# Editing a minibinder against SiaC

The target is a SiaC family regulatory phosphoprotein domain-containing protein.

Target sequence: MLDIPATKTSPRIFFSEESKKLKISGESYPENTFAFFEPVFTWLNTELPNYDQVTIEVNIRYMNSSSTKCLLDIMDMLAEAAEKGSNISAIWYYDPENERSHEIALEFGEDVSIPFIIKPEDQSGQS

Starting binder: GIREELEDYLSLVKFYRENKPDGYSEKKFKRFVRLAYRLARRYSGDPDLKDVIEELEKIYKEVFN

Computed backbone of the complex, before any changes:
């Protein structure tokens, strides 16, 4: 079971058994980034192989450089699971009023081998 | 602020390029460098950030050329 509560400086991260979604939401600039993400890497190493379908769902308003690196590592582990036959996909939300968040989504989706859908948050499509 | 964020990116880029720690991937490193570079370019008109932006641009050119 993976359920990490959000704080002011770190995102909520949880895996939903009902929807098979790994959800990451909030903002990420924790003081010790690797310590914060360590349980996620452990879950990916030990529990991810037990699932034949996982969708990662990302809705992060801001992340510092070390969190960006950790999330790249997470995506790499998910892509490896897909290469081994797991049904892996991603949904990445961005803030339409924040060009930086859209650019990050585009970069994370560049050259990935899994289905990667980029959506505006609050999507009614008009602000 | 943004200077501190750019300096953090620069430090991580230098660390990973120099040390290539376990789990290092050239593809992942290049994606990280591009993210840092694109952030830097958003502030290219700010003279107080010129030095850190130029360092990130130099690394970007070395990695992608």
């Amino acid at each position: 079971m993976l359920d990490i509560p959000a704080t002011k400086t770190s995102p909520r991260i949880f895996f939903s058994e009902e929807s098979k979604k790994l959800k990451i939401s909030g903002e990420s600039y924790p003081e010790n980034t690797f310590a914060f993400f360590e349980p996620v890497f452990t879950w990916l190493n030990t529990e991810l192989p037990n699932y034949d379908q996982v969708t990662i769902e990302v809705n992060i308003r801001y992340m510092n450089s070390s969190s960006t690196k950790c999330l790249l590592d997470i995506m790499d582990m998910l892509a490896e699971a897909a290469e081994k036959g797991s049904n892996i996909s991603a949904i990445w939300y961005y803030d339409p009023e924040n060009e930086r968040s859209h650019e990050i989504a585009l970069e994370f989706g560049e050259d990935v081998s899994i289905p990667f859908i980029i959506k505006p948050e609050d999507q009614s499509g008009q602000s | 602020g943004i200077r501190e964020e750019l300096e953090d990116y620069l430090s991580l880029v230098k660390f990973y390029r120099e040390n290539k720690p376990d789990g290092y991937s050239e593809k992942k490193f290049k994606r990280f460098v591009r993210l840092a570079y694109r952030l830097a370019r958003r502030y290219s008109g700010d003279p107080d950030l010129k030095d850190v932006i130029e360092e990130l641009e130099k690394i970007y050119k070395e990695v992608f050329n």

The structures and binding effects described here, however plausible, are computed predictions rather than measurements.

## The central patch and the area around the target's Ser65

The first design puts phenylalanine in place of Leu35, on the binder's second helix, and this is a large improvement for predicted binding. Leucine rests against the target's Leu72 and Glu107, while the ring also reaches Thr68, Ile104 and Phe108, probably filling this largely hydrophobic patch better. Elsewhere, the binder's Asp8 gains hydrogen bonds to the target's Ser65, and the binder's Lys28 loses its salt bridges. This design becomes the parent, the best so far and the basis for further edits.

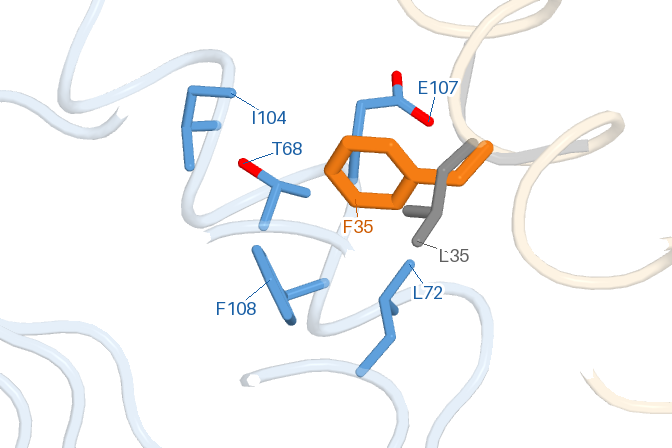
Phenylalanine (orange) in place of Leu35 (gray, overlaid on the new pose), with the target's Thr68, Leu72, Ile104, Glu107 and Phe108 in blue. Each close-up shows one of several predicted models, with close polar atoms joined by dashes; the discussion ignores those that don't recur across predictions.

With threonine in place of Tyr9, on the first helix, predicted affinity is lower. Tyrosine lies against the target's Ser65 and Thr68 and hydrogen-bonds to the latter. Threonine bonds only to Ser65, apparently too short to reach farther. The parent stays.

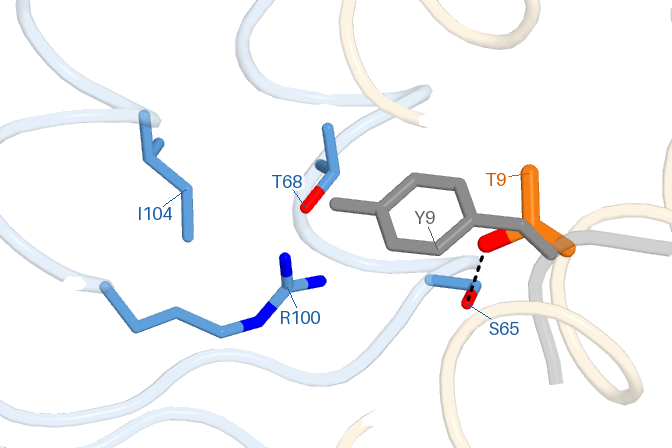
Threonine in place of Tyr9, near the target's Ser65 and Thr68.

A design with serine in place of Asp8 and arginine in place of Tyr43 is predicted to bind about as well as the parent. Serine retains only part of aspartate's hydrogen bonding to the target's Ser65. Arginine turns a hydrogen bond with the target's Glu103 into a salt bridge, but approaches its like-charged Arg100. Gains and losses may cancel, and neither edit is kept.

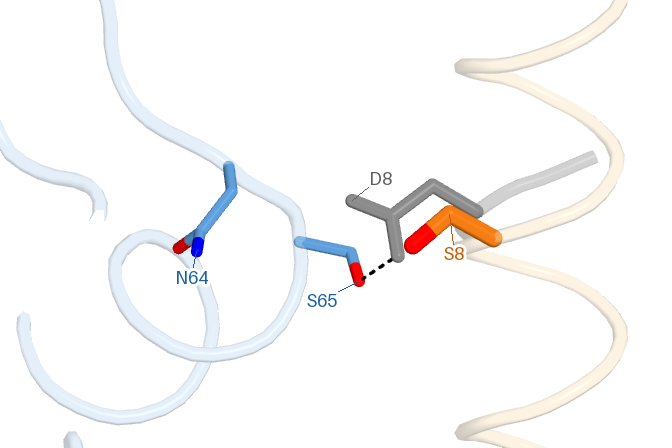
Serine in place of Asp8, beside the target's Asn64 and Ser65.

With leucine in place of Glu5 and arginine in place of Asp8, modelled engagement of the target wanes sharply. Leucine gives up contact with the target's Tyr62 and a salt bridge to its Arg100, while arginine only grazes Ser65. Losing these polar contacts on the first helix is a likely cause, though the edits cannot be judged separately. Both are dropped.

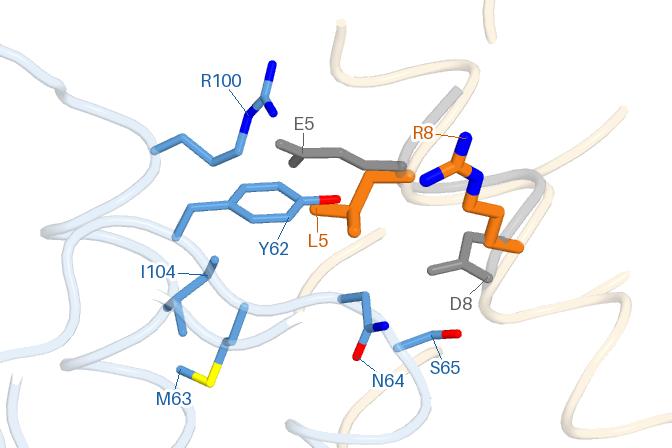
Leucine in place of Glu5 and arginine in place of Asp8, with the target's Tyr62, Ser65 and Arg100.

## The flanks of the central patch

Introduced together on the second helix, phenylalanine in place of Arg31 and methionine in place of Arg42 are a large setback for predicted binding. Salt bridges to the target's Asp76 and Glu107 disappear. The binder shifts, and its new ring occupies the patch that Phe35 fills in the parent. Extensive packing evidently need not compensate for lost charge pairs, and the parent stands.

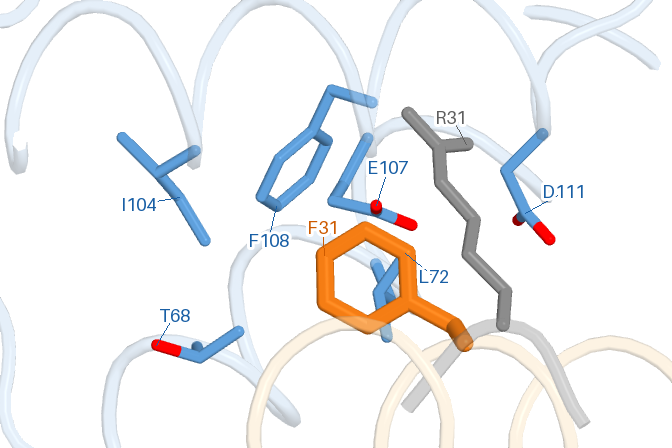
Phenylalanine in place of Arg31, with the old binder overlaid on the new pose, near the target's Leu72, Phe108 and Asp111.

With tryptophan in place of Glu5 and methionine again in place of Arg42, computed affinity is about the same. Tryptophan loses the salt bridge to the target's Arg100, but adds packing against Ile104 and a hydrogen bond to the Met63 backbone. Methionine touches the target's Glu107 without pairing with its charge. One edit may offset the other, and neither carries forward.

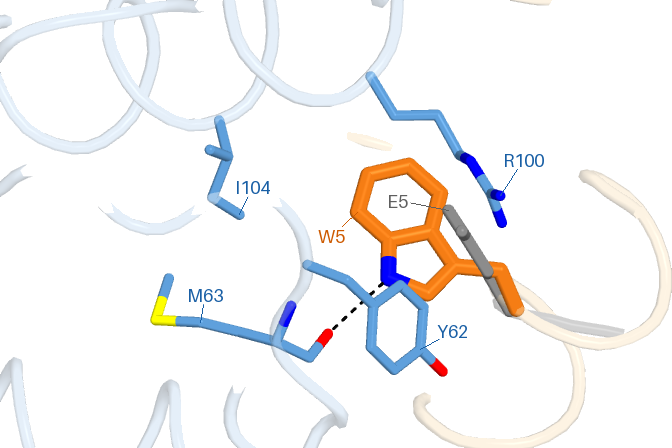
Tryptophan in place of Glu5, among the target's Tyr62, Met63, Arg100 and Ile104.

The design with isoleucine in place of Glu5 is expected to bind much as the parent does. Isoleucine still leans on the target's Arg100, without the salt bridge or the contact with Tyr62, which suggests that neither is essential. Glu5 remains.

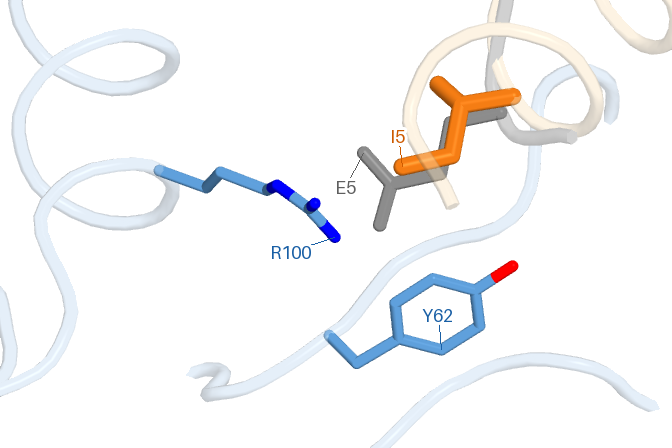
Isoleucine in place of Glu5, near the target's Tyr62 and Arg100.

With glutamate in place of Asp8, predicted engagement wanes. The charge is unchanged, but of the hydrogen bonds to the target's Ser65, only that to its backbone survives. The extra methylene probably spoils a fit that depends on length, so Asp8 stays.

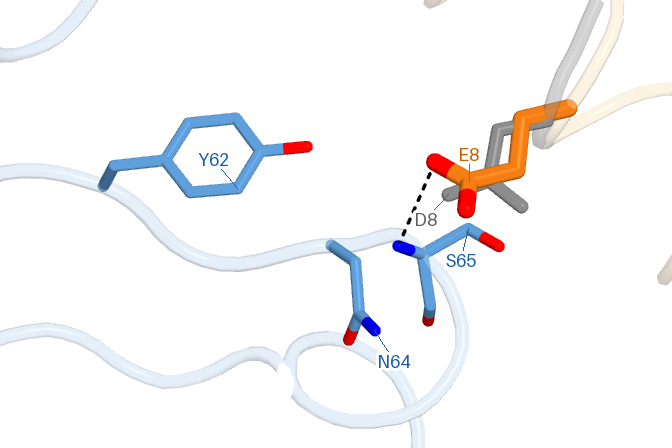
Glutamate in place of Asp8, beside the target's Tyr62, Asn64 and Ser65.

Aspartate in place of Tyr9, together with phenylalanine in place of Leu39, is a large setback for modelled binding. Aspartate contacts the target's Ser65 but not Thr68, and phenylalanine finds no lasting partner where leucine touched the target's Arg100 and Ile104. The binder's Asp8 also loses its hydrogen bonds to Ser65. Either edit could contribute, and both are discarded.

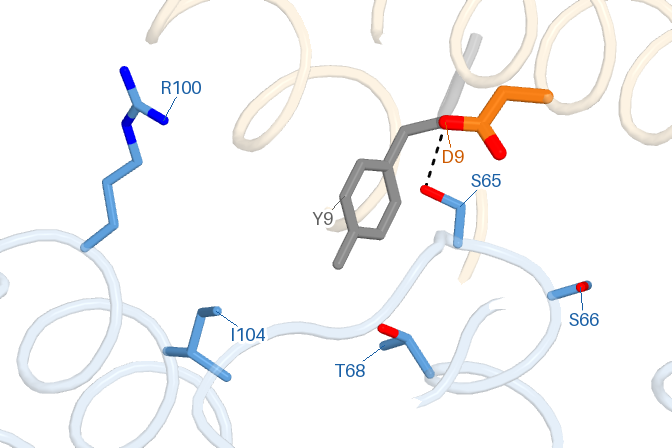
Aspartate in place of Tyr9, near the target's Ser65, Ser66 and Thr68.

## Charges along the second helix

With arginine in place of Lys27 and glutamate in place of Tyr43, predicted affinity is higher. Lysine had no stable partner, whereas arginine forms salt bridges with the target's Asp76 and Glu80. At the helix's other end, glutamate trades a hydrogen bond to the target's Glu103 for a salt bridge to Arg100, despite lying near Glu103's negative charge. Better charge matching at either end could explain the gain. This design becomes the parent.

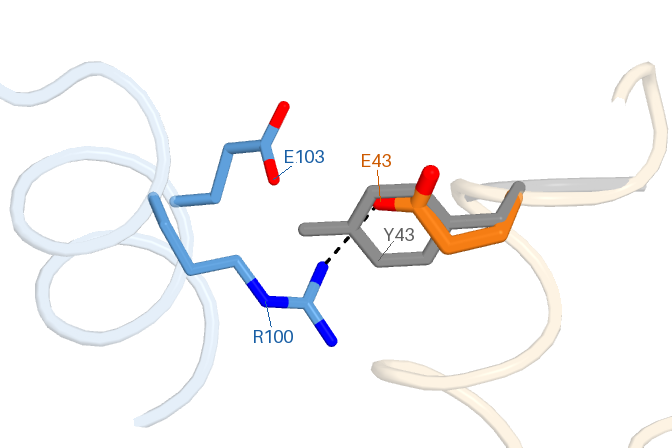
Glutamate in place of Tyr43, with the target's Arg100 and Glu103.

A design with only methionine in place of Arg42 is predicted to bind more weakly than this parent. Packing against the target's Glu103 and Glu107 persists, but the salt bridge to Glu107 goes, and the binder's Leu39 and Glu43 stop packing against the target's Arg100. The positive charge appears useful here, and Arg42 stays.

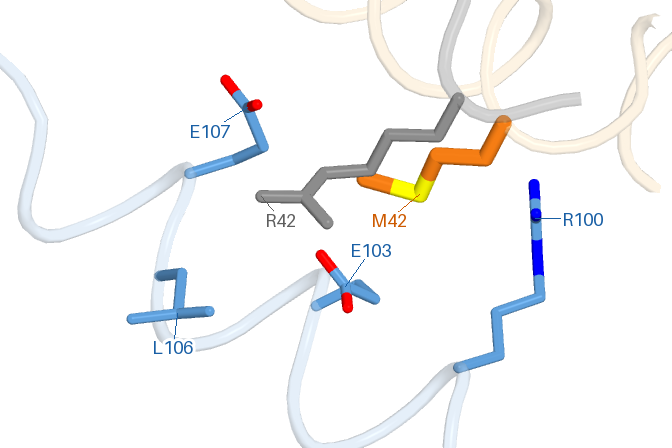
Methionine in place of Arg42, near the target's Glu103, Leu106 and Glu107.

With threonine in place of Arg31, computed engagement falls steeply. Arginine spans the target's Asp76 and Asp111 with salt bridges and hydrogen-bonds to the Leu72 backbone. A short, neutral side chain presumably cannot do this, although the variant's placement is too uncertain to assign contacts. The edit is dropped.

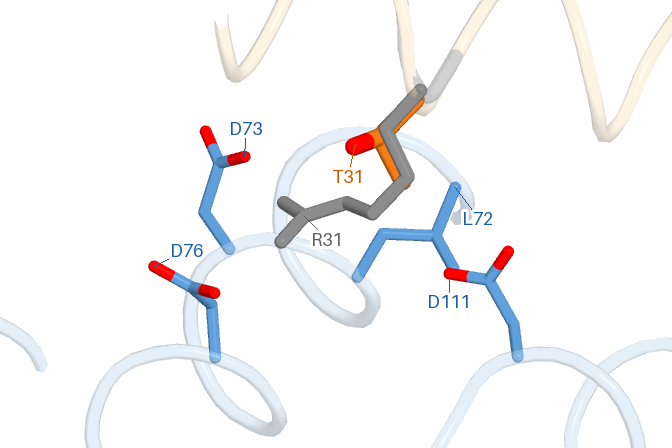
Threonine in place of Arg31, overlaid on the parent's pose, near the target's Leu72, Asp76 and Asp111.

Introduced into the parent, leucine in place of Tyr16 and arginine in place of Lys28 are an improvement for predicted binding. Leucine rests on the target's Lys69, as tyrosine did. Where lysine only brushed the target, arginine lies against Asp73 and Asp76 and forms salt bridges with Asp76 and Glu80. The binder's Phe32 also gains contact with the target's Leu72. Arginine's broad charged group plausibly suits this acidic cluster, but neither edit is tested alone. Both pass into the new parent.

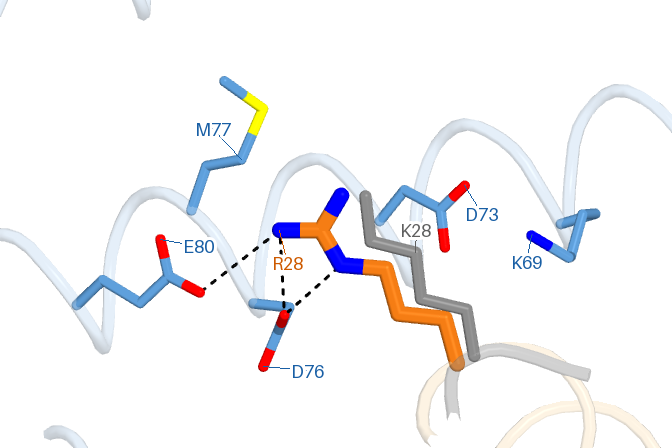
Arginine in place of Lys28, facing the target's Asp73, Asp76 and Glu80.

## Around the rim

With methionine in place of Leu16, expected affinity is about the same. Both side chains lie against the target's Lys69, which seems to accept either nonpolar shape. Leu16 is retained.

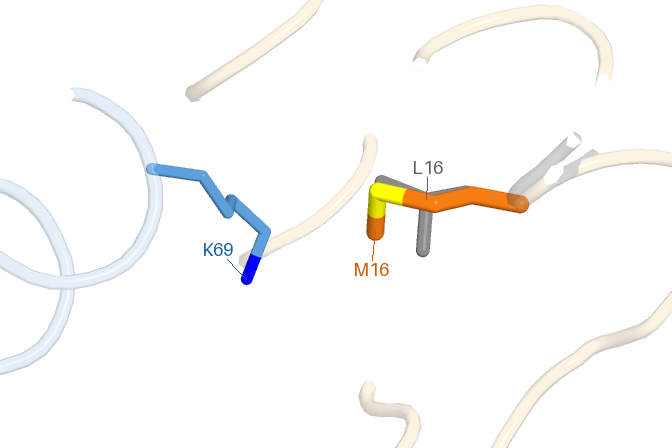
Methionine in place of Leu16, beside the target's Lys69.

The design with glutamate in place of Ile2 is predicted to bind about as tightly as the parent. Isoleucine rests against the target's Arg100, while glutamate hardly reaches it and forms no salt bridge. This end of the first helix probably contributes little, and the parent stands.

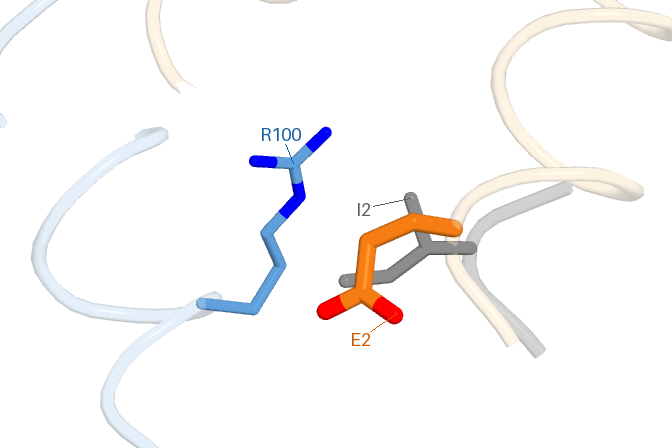
Glutamate in place of Ile2, near the target's Arg100.

With tyrosine in place of both Arg28 and Leu39, modelled engagement wanes. Tyr28 spreads over the target's Asp73, Asp76, Met77 and Glu80, but offers a hydrogen bond to Glu80 instead of salt bridges. Tyr39 keeps contact with the target's Ile104 and loses Arg100. Lost charge pairing, a poorer fit at position 39, or both may be responsible. Neither edit is kept.

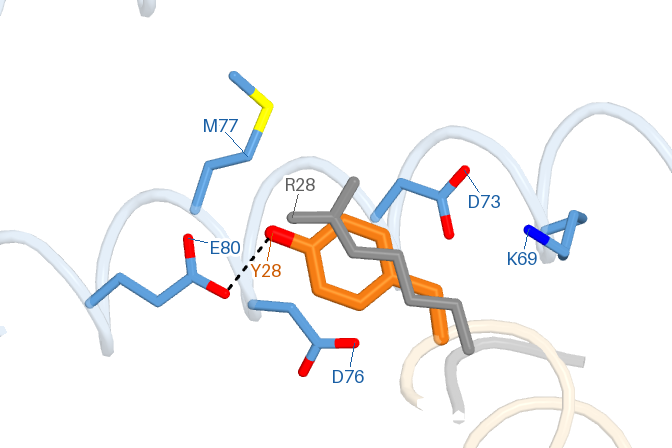
Tyrosine in place of Arg28, with the target's Asp73, Asp76, Met77 and Glu80.

Lysine in place of both Leu12 and Glu43 is a roughly neutral change for predicted binding. Lys12 preserves leucine's packing against the target's Ser65 and Ser66 and adds a hydrogen bond to Ser66. Lys43 pairs with the target's Glu103 instead of Arg100, suggesting that either charge can find a partner here. The parent is unchanged.

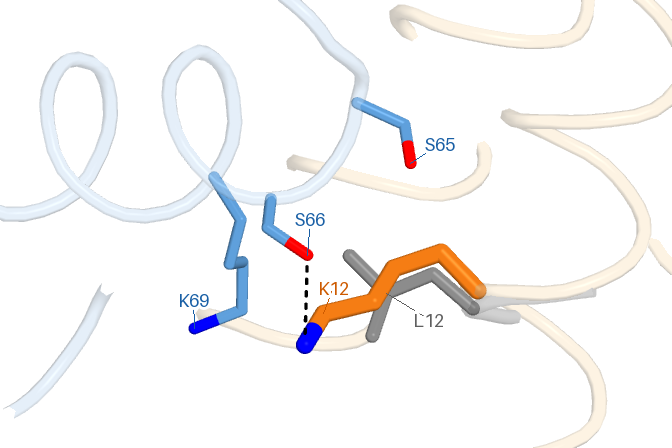
Lysine in place of Leu12, near the target's Ser65, Ser66 and Lys69.

## The whole interface

The best design overall carries Leu16, Arg27, Arg28, Phe35 and Glu43. It is predicted to bind far better than the starting binder, with a confidently modelled interface.

Final binder: GIREELEDYLSLVKFLRENKPDGYSERRFKRFVRFAYRLARRESGDPDLKDVIEELEKIYKEVFN

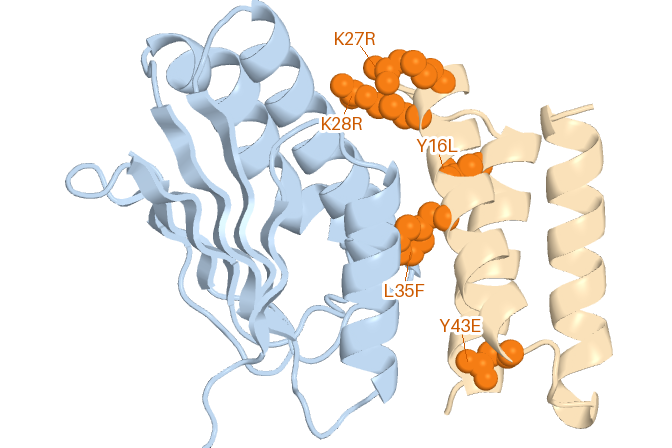
The final complex, with the target pale blue, the binder pale orange and side chains that differ from the start as orange spheres.

Against this target, the predictions favor an aromatic center bordered by well-matched polar groups. Phenylalanine at binder position 35 covers the patch around the target's Leu72 and Phe108. On the binder's first helix, a short aspartate at 8 and a long tyrosine at 9 hold the target's Ser65 and Thr68. On the second, arginines at 31 and 42 pair with the target's Asp76 and Glu107. Arginines at 27 and 28 also appear to suit the acidic surface, although that evidence comes from paired edits. Binder positions 2, 5 and 16 look more tolerant, as, less certainly, do 12 and 43.

The predictions disfavor lengthening the binder's Asp8, shortening Tyr9, or replacing Arg31 or Arg42 with neutral side chains. Leucine is also the safer choice at 39, since both designs with a ring there fare worse, though each carries another edit.